Biochemist: Leucines and charged side chains sit close together on this site's helices and loops, so a binder has to cover greasy surface without stranding a charge. The target is AraC family regulatory helix-turn-helix protein 38 from an unclassified Pseudomonas, possibly just one domain: MKLLFDELDLAPLHAMQLPEPNHPRLVQACRLLIESPHLELLKCALLLAVNPKTLRRWFIDDTGMTFGKWRRQAGLQLALEYLARGDSVLDVALATGYANHSAFSAMFCTRLCVSPLEFVMARRR

The starting nanobody, numbered sequentially along its chain, is: QVQLQESGGGLVQAGGSLRLSCAVSGISISRAIMYWYRQAPGKQRELVAIIASDGLTGYADSAKGRFTISRDNTKNTVYLQMDNLKPEDTAVYYCNALRAFPDYWGQGTQVTVSS

Folding the sequences together gives this model.
């Protein structure tokens, strides 16, 4: 119960400023996306044994956000959390599904208009 | 560095069975989504099976009912049990981990199913 309850706890999703899913299948989908921020819709649908079109529709209907947008926001929030706890930029890149520091930094800069290093340095002040 | 090493392939007659193994080093698979792909000569690589860290599984239509993906986190190893094999299952089989990098692939293991 403790582990399953913790896995179903929506507080981490709420703290990441993402719409909270209510539907049990979407809770599963969101947990999978937090575990693997680059998980594609088709692979998520296979894991949940649902049609991808249905999963897409359910995601919008229940959260108000597309699967792709929710996934991208979740991946960024995880990256910010890992950087804030002091993980190296390379380790954060690898943990969030990027092949190297440069690919992650380009995404990070595009989304946040600062480099990962600048973000880390600003927090230390 | 992450290494994935597939094994268990070979020659088998149609209707037979094989069990593939993928030993992973450099990363724990306990929080990773793991995949089996295959690539037949002259064809594109295709997904065969997927397993989440919590044990949820998914299969391509061509594999449903015949193949079973499983994981043993204590051995850091993923398996693909392939039953009722058909000649169209002939391919090189690769495992992949969606935690570190989707671009890292081992050498694969050849499965050849004779009629």
């Amino acid at each position: 119960m403790k582990l399953l309850f913790d896995e179903l706890d929506l507080a981490p999703l709420h703290a990441m400023q993402l719409p909270e899913p209510n539907h049990p299948r979407l809770v599963q989908a969101c947990r999978l996306l937090i575990e693997s921020p680059h998980l594609e819709l088709l692979k998520c649908a296979l894991l949940l044994a649902v049609n991808p079109k249905t999963l897409r529709r359910w995601f919008i209907d229940d959260t108000g956000m597309t699967f792709g947008k929710w996934r991208r926001q979740a991946g960024l929030q995880l990256a910010l959390e890992y950087l804030a706890r002091g993980d190296s930029v390379l380790d954060v890149a690898l943990a969030t599904g990027y092949a190297n520091h440069s690919a992650f930094s380009a995404m990070f800069c595009t989304r946040l208009c600062v480099s990962p290093l600048e973000f880390v340095m600003a927090r230390r002040r | 560095q992450v290494q994935l090493q597939e094994s268990g392939g070979g020659l088998v007659q149609a209707g037979g069975s094989l069990r593939l193994s993928c030993a992973v080093s450099g990363i724990s698979i306990s929080r990773a989504i793991m995949y089996w792909y295959r690539q037949a000569p002259g064809k594109q690589r295709e997904l065969v099976a997927i397993i989440a860290s919590d044990g949820l599984t998914g299969y391509a239509d061509s594999a449903k009912g015949r193949f079973t993906i499983s994981r043993d986190n204590t051995k850091n190893t993923v398996y693909l049990q392939m039953d009722n094999l058909k000649p169209e299952d002939t391919a090189v089989y690769y495992c992949n981990a969606l935690r570190a990098f989707p671009d890292y692939w081992g050498q694969g293991t050849q499965v050849t199913v004779s009629s």

Structural biologist: Every structure and outcome here is predicted, and no binding has been measured. Each variant is compared with the baseline, the best design so far. The starting nanobody has no reliable docked position, so it has no contacts to describe.

Biochemist: Should L56I with T57L, in the binder's CDR2, be avoided?

Structural biologist: Here, yes; predicted binding drops. The extra hydrophobicity yields no defined complex, so there are no contacts to explain why.

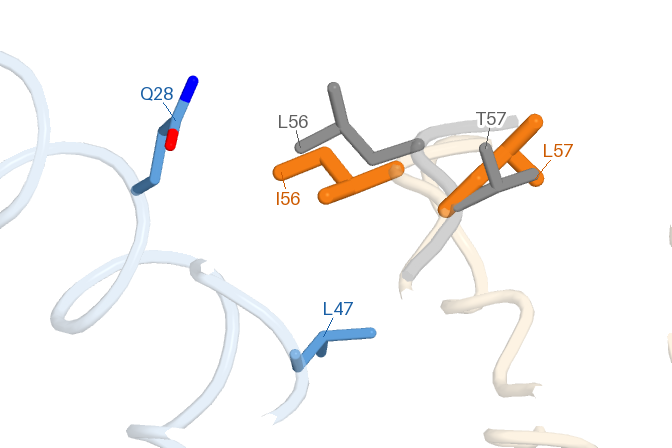
L56I and T57L overlaid near target Gln28 and Leu47, with old side chains gray, new ones orange and target residues blue. Only one of the repeated predictions is pictured each time, with dashes for its possible hydrogen bonds; the text counts only contacts that most of the models share.

Biochemist: How does I33N in CDR1, together with L56D, fare against the baseline?

Structural biologist: Worse, in the prediction, and it still doesn't dock convincingly. Making two greasy side chains polar may remove surface the binder could bury.

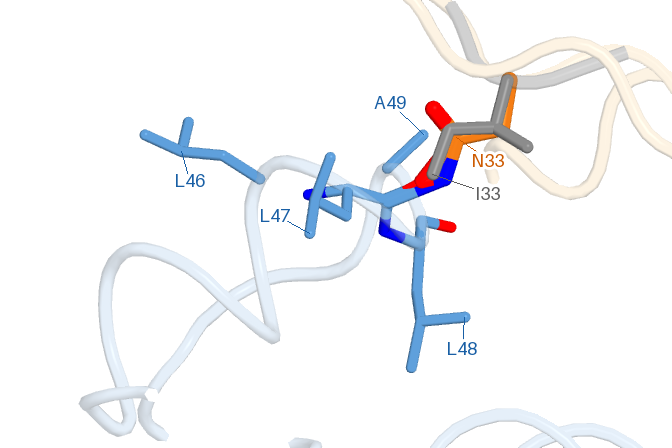
I33N overlaid near target Leu46, Leu47 and Leu48.

Biochemist: Suppose I33F were introduced with R99S in CDR3. What would happen to binding?

Structural biologist: It would likely improve, and this becomes the baseline. A credible complex appears, with binder Phe33 against target Leu32, Glu35, Ser36, Leu39 and Leu47, and binder Ser99 grazing target Lys43. The ring plausibly covers the leucine patch, while losing arginine may ease repulsion from the lysine. Either could contribute.

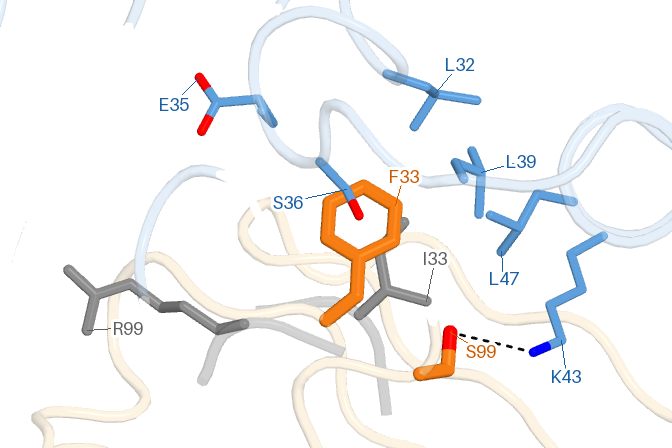
I33F and R99S with target Leu32, Glu35, Ser36, Leu39, Lys43 and Leu47.

Biochemist: In CDR3, binder Ala100 rests on target His38, and Pro102 has no lasting contact. Should A100G with P102Y be avoided?

Structural biologist: On this baseline, yes; modelled binding drops and the docking becomes uncertain. Both swaps free the backbone, which might leave the loop too loose.

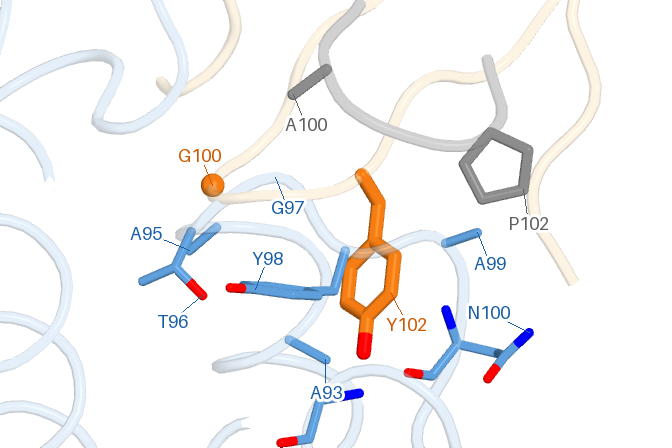
A100G and P102Y overlaid near target Ala95, Thr96, Gly97 and Tyr98.

Biochemist: Binder Leu56 lies against target Leu32 and Leu47, and Ala100 still meets target His38. How does L56Y with A100I compare?

Structural biologist: It is predicted to fare far worse, with no dependable placement. Both side chains grow at existing contacts, so crowding is a reasonable guess.

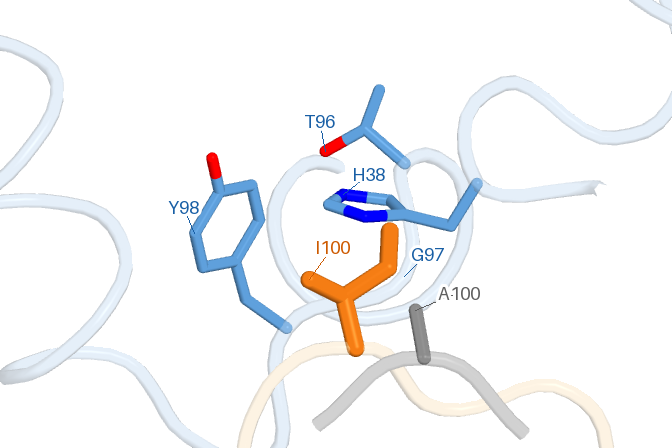
A100I overlaid near target His38, Thr96, Gly97 and Tyr98.

Biochemist: Binder Leu98 has no stable contact, and Tyr104 only brushes target Leu94. Suppose we make the CDR3 swaps L98M and Y104H?

Structural biologist: Binding would probably weaken, and the model no longer settles on a complex. Such sparse contacts don't explain the loss.

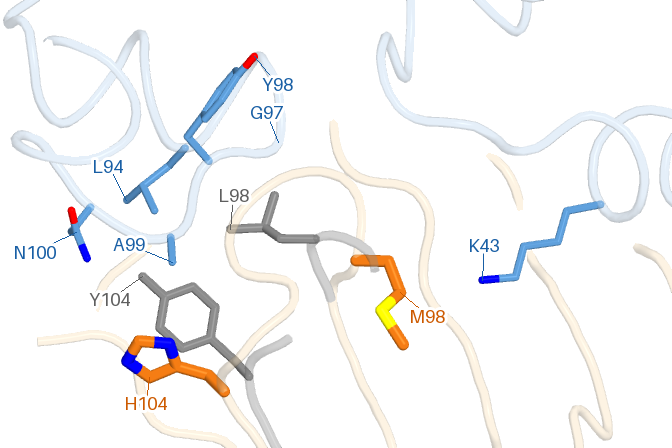
L98M and Y104H overlaid near target Lys43, Leu94 and Gly97.

Biochemist: Binder Tyr35 in CDR1 leans on target Lys43, while Phe101 in CDR3 skims target Gly97, Tyr98 and Ala99. Should Y35Q with F101L be avoided?

Structural biologist: No, it boosts predicted binding, and both swaps are kept. Binder Gln35 still lies against the lysine and adds a hydrogen bond, for which its amide oxygen is well suited. Binder Leu101 settles on target Leu94, though binder Ile50 leaves target Leu46. Either new contact could account for the gain.

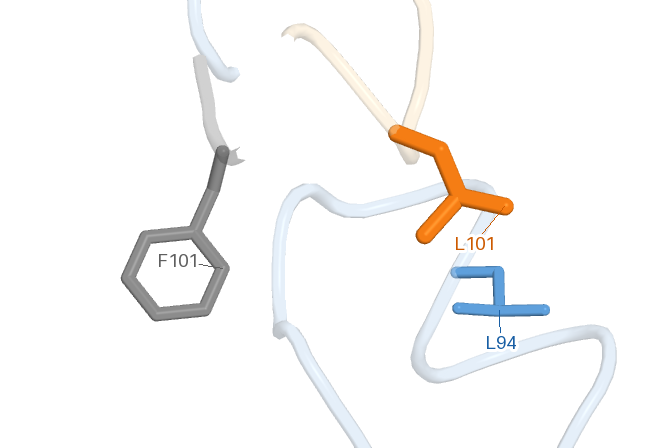
F101L overlaid beside target Leu94.

Biochemist: In CDR2, binder Ser53 hydrogen-bonds to target Glu35, and Asp54 makes no steady contact. How does S53R with D54N fare?

Structural biologist: Far worse, by prediction, leaving no trustworthy complex. Arginine might seem a natural partner for glutamate, but it may be too long to replace a close hydroxyl bond.

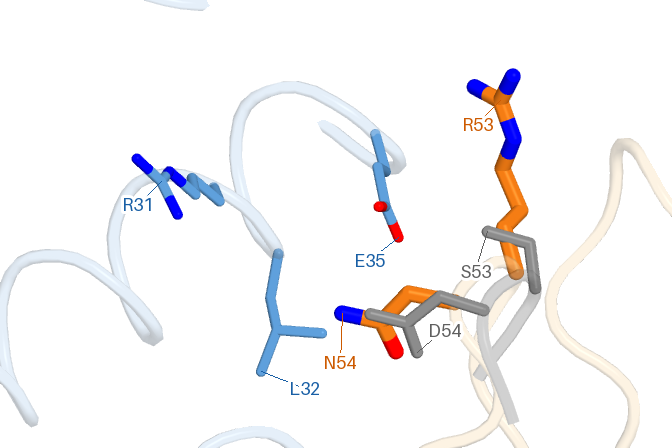
S53R and D54N near target Arg31, Leu32 and Glu35.

Biochemist: Binder Ala52 in CDR2 lightly touches target Leu32 and Leu47, and Ala100 now grazes target Leu94. What would A52W with A100W do?

Structural biologist: Binding would probably weaken sharply, and the docking falls apart. A light contact needn't mean room for an indole. Both variants that enlarge position 100 do badly, though each carries another bulky swap.

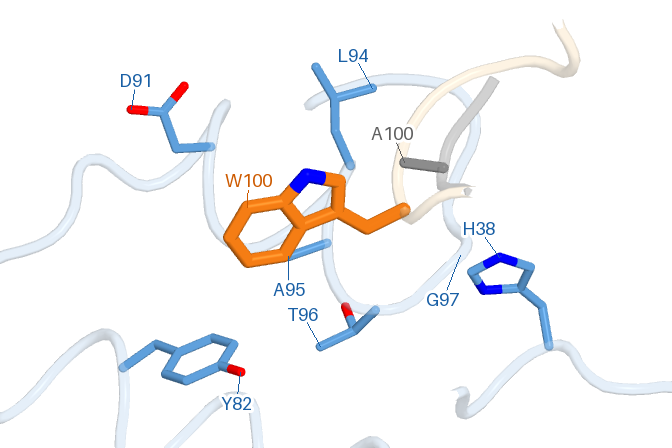
A100W overlaid near target His38, Tyr82, Leu94 and Ala95.

Biochemist: Binder Phe33 covers the patch around target Leu32, Leu39 and Leu47, while Gly58 in CDR2 just reaches target Leu46 and Leu47. Should F33N with G58R be avoided?

Structural biologist: Yes, computed binding drops steeply, with no reliable docking. A small amide probably can't replace the ring, and arginine would bring charge close to leucines.

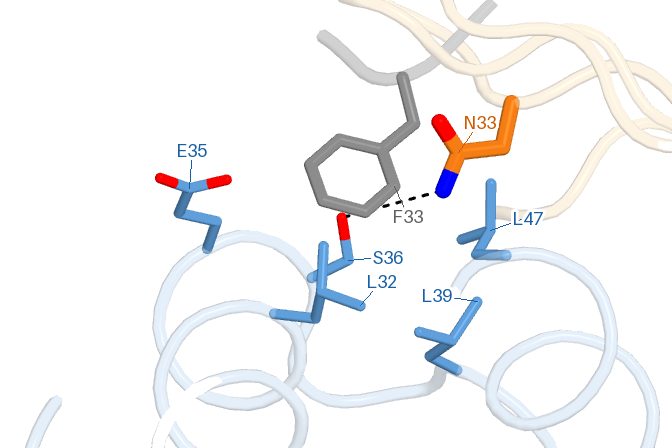
F33N with target Leu32, Glu35, Ser36, Leu39 and Leu47.

Biochemist: How about F33S with Q35N, changing that same ring and the glutamine bonded to target Lys43?

Structural biologist: It is expected to fare far worse, and the complex loses definition. Serine would leave the leucines uncovered, and asparagine, one methylene shorter than glutamine, may not reach the lysine. Every variant with a small polar residue at 33 has lost ground, although none changes it alone.

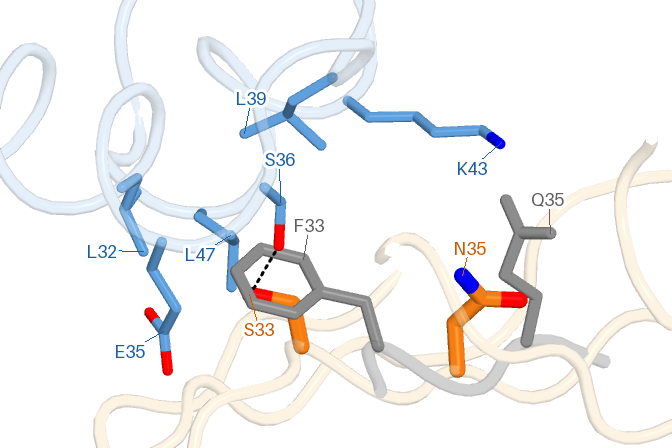
F33S and Q35N with target Leu32, Leu39, Lys43 and Leu47.

Biochemist: Neither Pro102 nor Asp103 in the binder's CDR3 holds a contact. Suppose P102Y and D103E went in?

Structural biologist: Binding would likely improve, giving a new baseline. The binder shifts, and its Tyr102 packs against target Tyr82, Asp91 and Ala95 and hydrogen-bonds to Asp87. Binder Ala100 gains packing on target Tyr82 and hydrogen bonds from its backbone to target Ser36 and the backbone of Glu35. Binder Glu103 stays unengaged, so the tyrosine looks the likelier contributor. Yet P102Y lost earlier, with another partner swap and baseline, so context evidently matters.

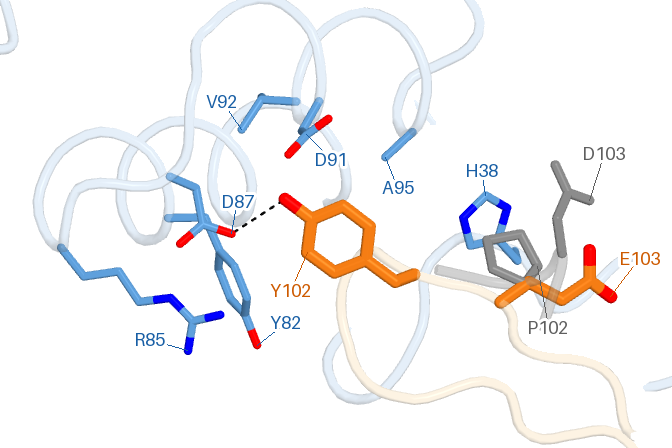
P102Y and D103E overlaid with target Tyr82, Asp87, Asp91 and Ala95.

Biochemist: Binder Thr57 brushes target Leu46 and Leu47, and Ala100 has those backbone bonds plus its contact with target Tyr82. Should T57L with A100G be avoided?

Structural biologist: No, predicted binding rises, and both join the baseline. Binder Leu57 touches the same leucines just as lightly, and Gly100 keeps both bonds but gives up the packing. The contacts don't explain the gain; perhaps glycine relaxes the backbone in this shifted position. Both swaps previously appeared in losing pairs.

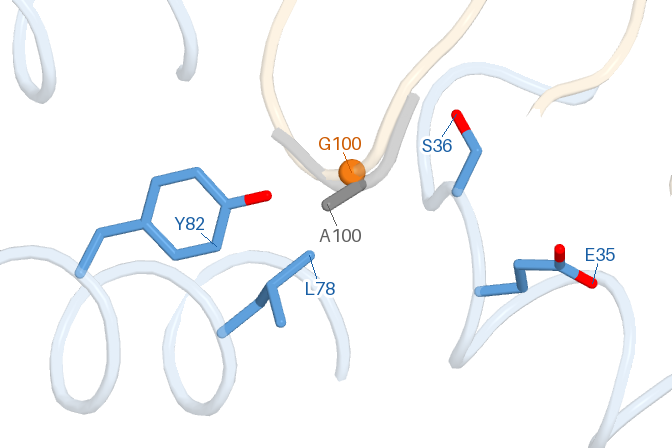
A100G with target Glu35, Ser36, Leu78 and Tyr82.

Biochemist: Binder Met34 in CDR1 has no regular contact, and Asp54 now skims target Leu32. How does M34E with D54P compare?

Structural biologist: About equally in the model, so the baseline stays. Neither new residue engages the target. Binder Leu56 gains packing on target Leu32 and Leu47, but binder Phe33 loses target Leu47, and the hydrogen bonds from binder Ser53 to target Glu35 and binder Gly100 to target Ser36 disappear. The changes may roughly cancel.

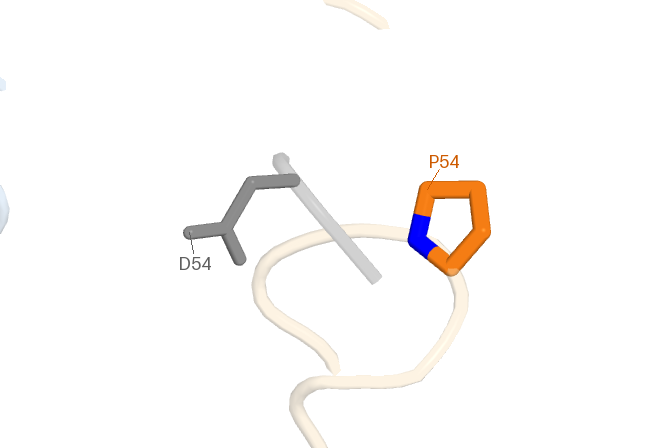
D54P overlaid, with no target residue near enough to draw.

Biochemist: Binder Ala32 in CDR1 makes no persistent contact, and Tyr59 in CDR2 grazes target Leu46. What would happen with A32E and Y59G?

Structural biologist: Binding would probably weaken. Binder Glu32 finds no partner, and Gly59 still grazes that leucine. Elsewhere, binder Phe33 loses target Leu47 and binder Gly100 its bond to target Ser36, this time with nothing gained. The effect may be indirect, through loop shape.

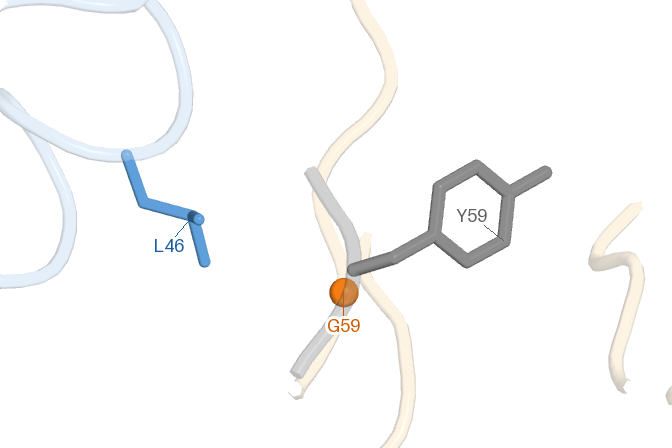
Y59G beside target Leu46.

Biochemist: Binder Leu56 lightly touches target Gln28, Leu47 and Leu48, while Tyr102 lies on target Tyr82, Asp91 and Ala95 and bonds to Asp87. Should L56H with Y102G be avoided?

Structural biologist: Yes, predicted binding falls heavily, and no convincing complex remains. Glycine removes both the ring and its hydroxyl, an obvious suspect. But every variant replacing binder Leu56 has also done worse, so histidine may share the blame.

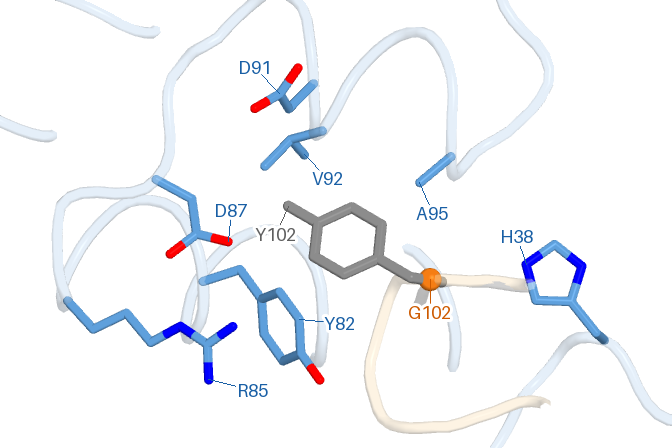
Y102G overlaid with target Tyr82, Asp87, Asp91 and Ala95.

Biochemist: Binder Arg31 in CDR1 just meets target Glu35, and Leu57 brushes target Leu46 and Leu47. How does R31N with L57I fare?

Structural biologist: About equally, by prediction, and it isn't carried forward. Both new residues keep the same faint contacts, which suggests tolerant positions at the rim.

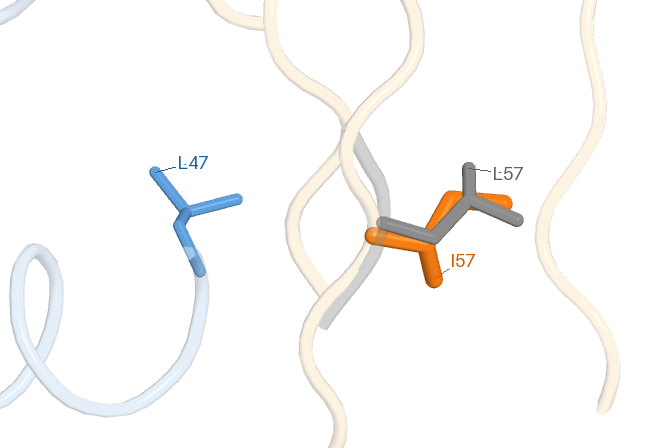
L57I beside target Leu47.

Biochemist: Which design comes out best overall?

Structural biologist: The one carrying I33F, Y35Q, T57L, R99S, A100G, F101L, P102Y and D103E. Its predicted binding is far better than the start's, with a confidently modelled interface: QVQLQESGGGLVQAGGSLRLSCAVSGISISRAFMQWYRQAPGKQRELVAIIASDGLLGYADSAKGRFTISRDNTKNTVYLQMDNLKPEDTAVYYCNALSGLYEYWGQGTQVTVSS

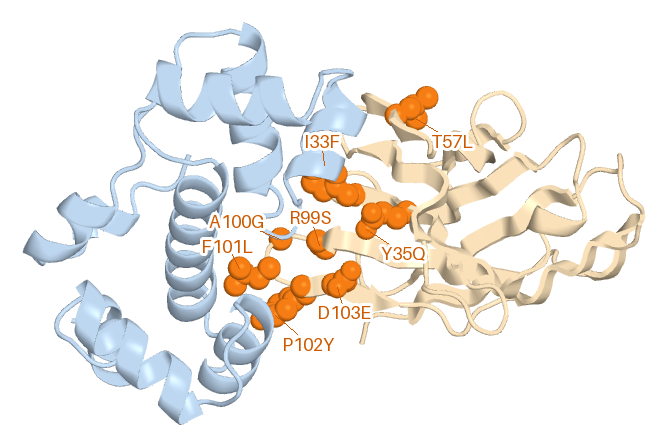
The final complex, with the target pale blue, the binder pale orange and side chains that differ from the start as orange spheres.

Biochemist: So what does this target want from a binder?

Structural biologist: The predictions favor covering two hydrophobic patches and pairing the polar groups around them. On the patch of target Leu32, Leu39 and Leu47, they favor an aromatic ring at binder position 33, with binder Ile50 and Ala52 also against target Leu47. Binder Ser53 offers a short hydrogen-bond donor to target Glu35. Target Lys43 takes hydrogen bonds from binder Gln35 and framework Tyr37, and packs against the binder's own Leu47.

In CDR3, binder Leu98 rests on target His38 and Leu39, and a small residue at 100 lets the backbone bond to target Glu35 and Ser36. Binder Leu101 fills the other patch, target Leu78, Ala79, Tyr82, Val92 and Thr96, while its backbone bonds to His38 and Tyr82. Tyrosine at 102 supplies a ring for target Tyr82 and a hydrogen bond to Asp87.

The predictions disfavor small polar residues at binder position 33, bulk at 52, 53 or 100, replacing Leu56, and stripping the ring from 102. Because the swaps all come in pairs, each of these preferences remains an inference.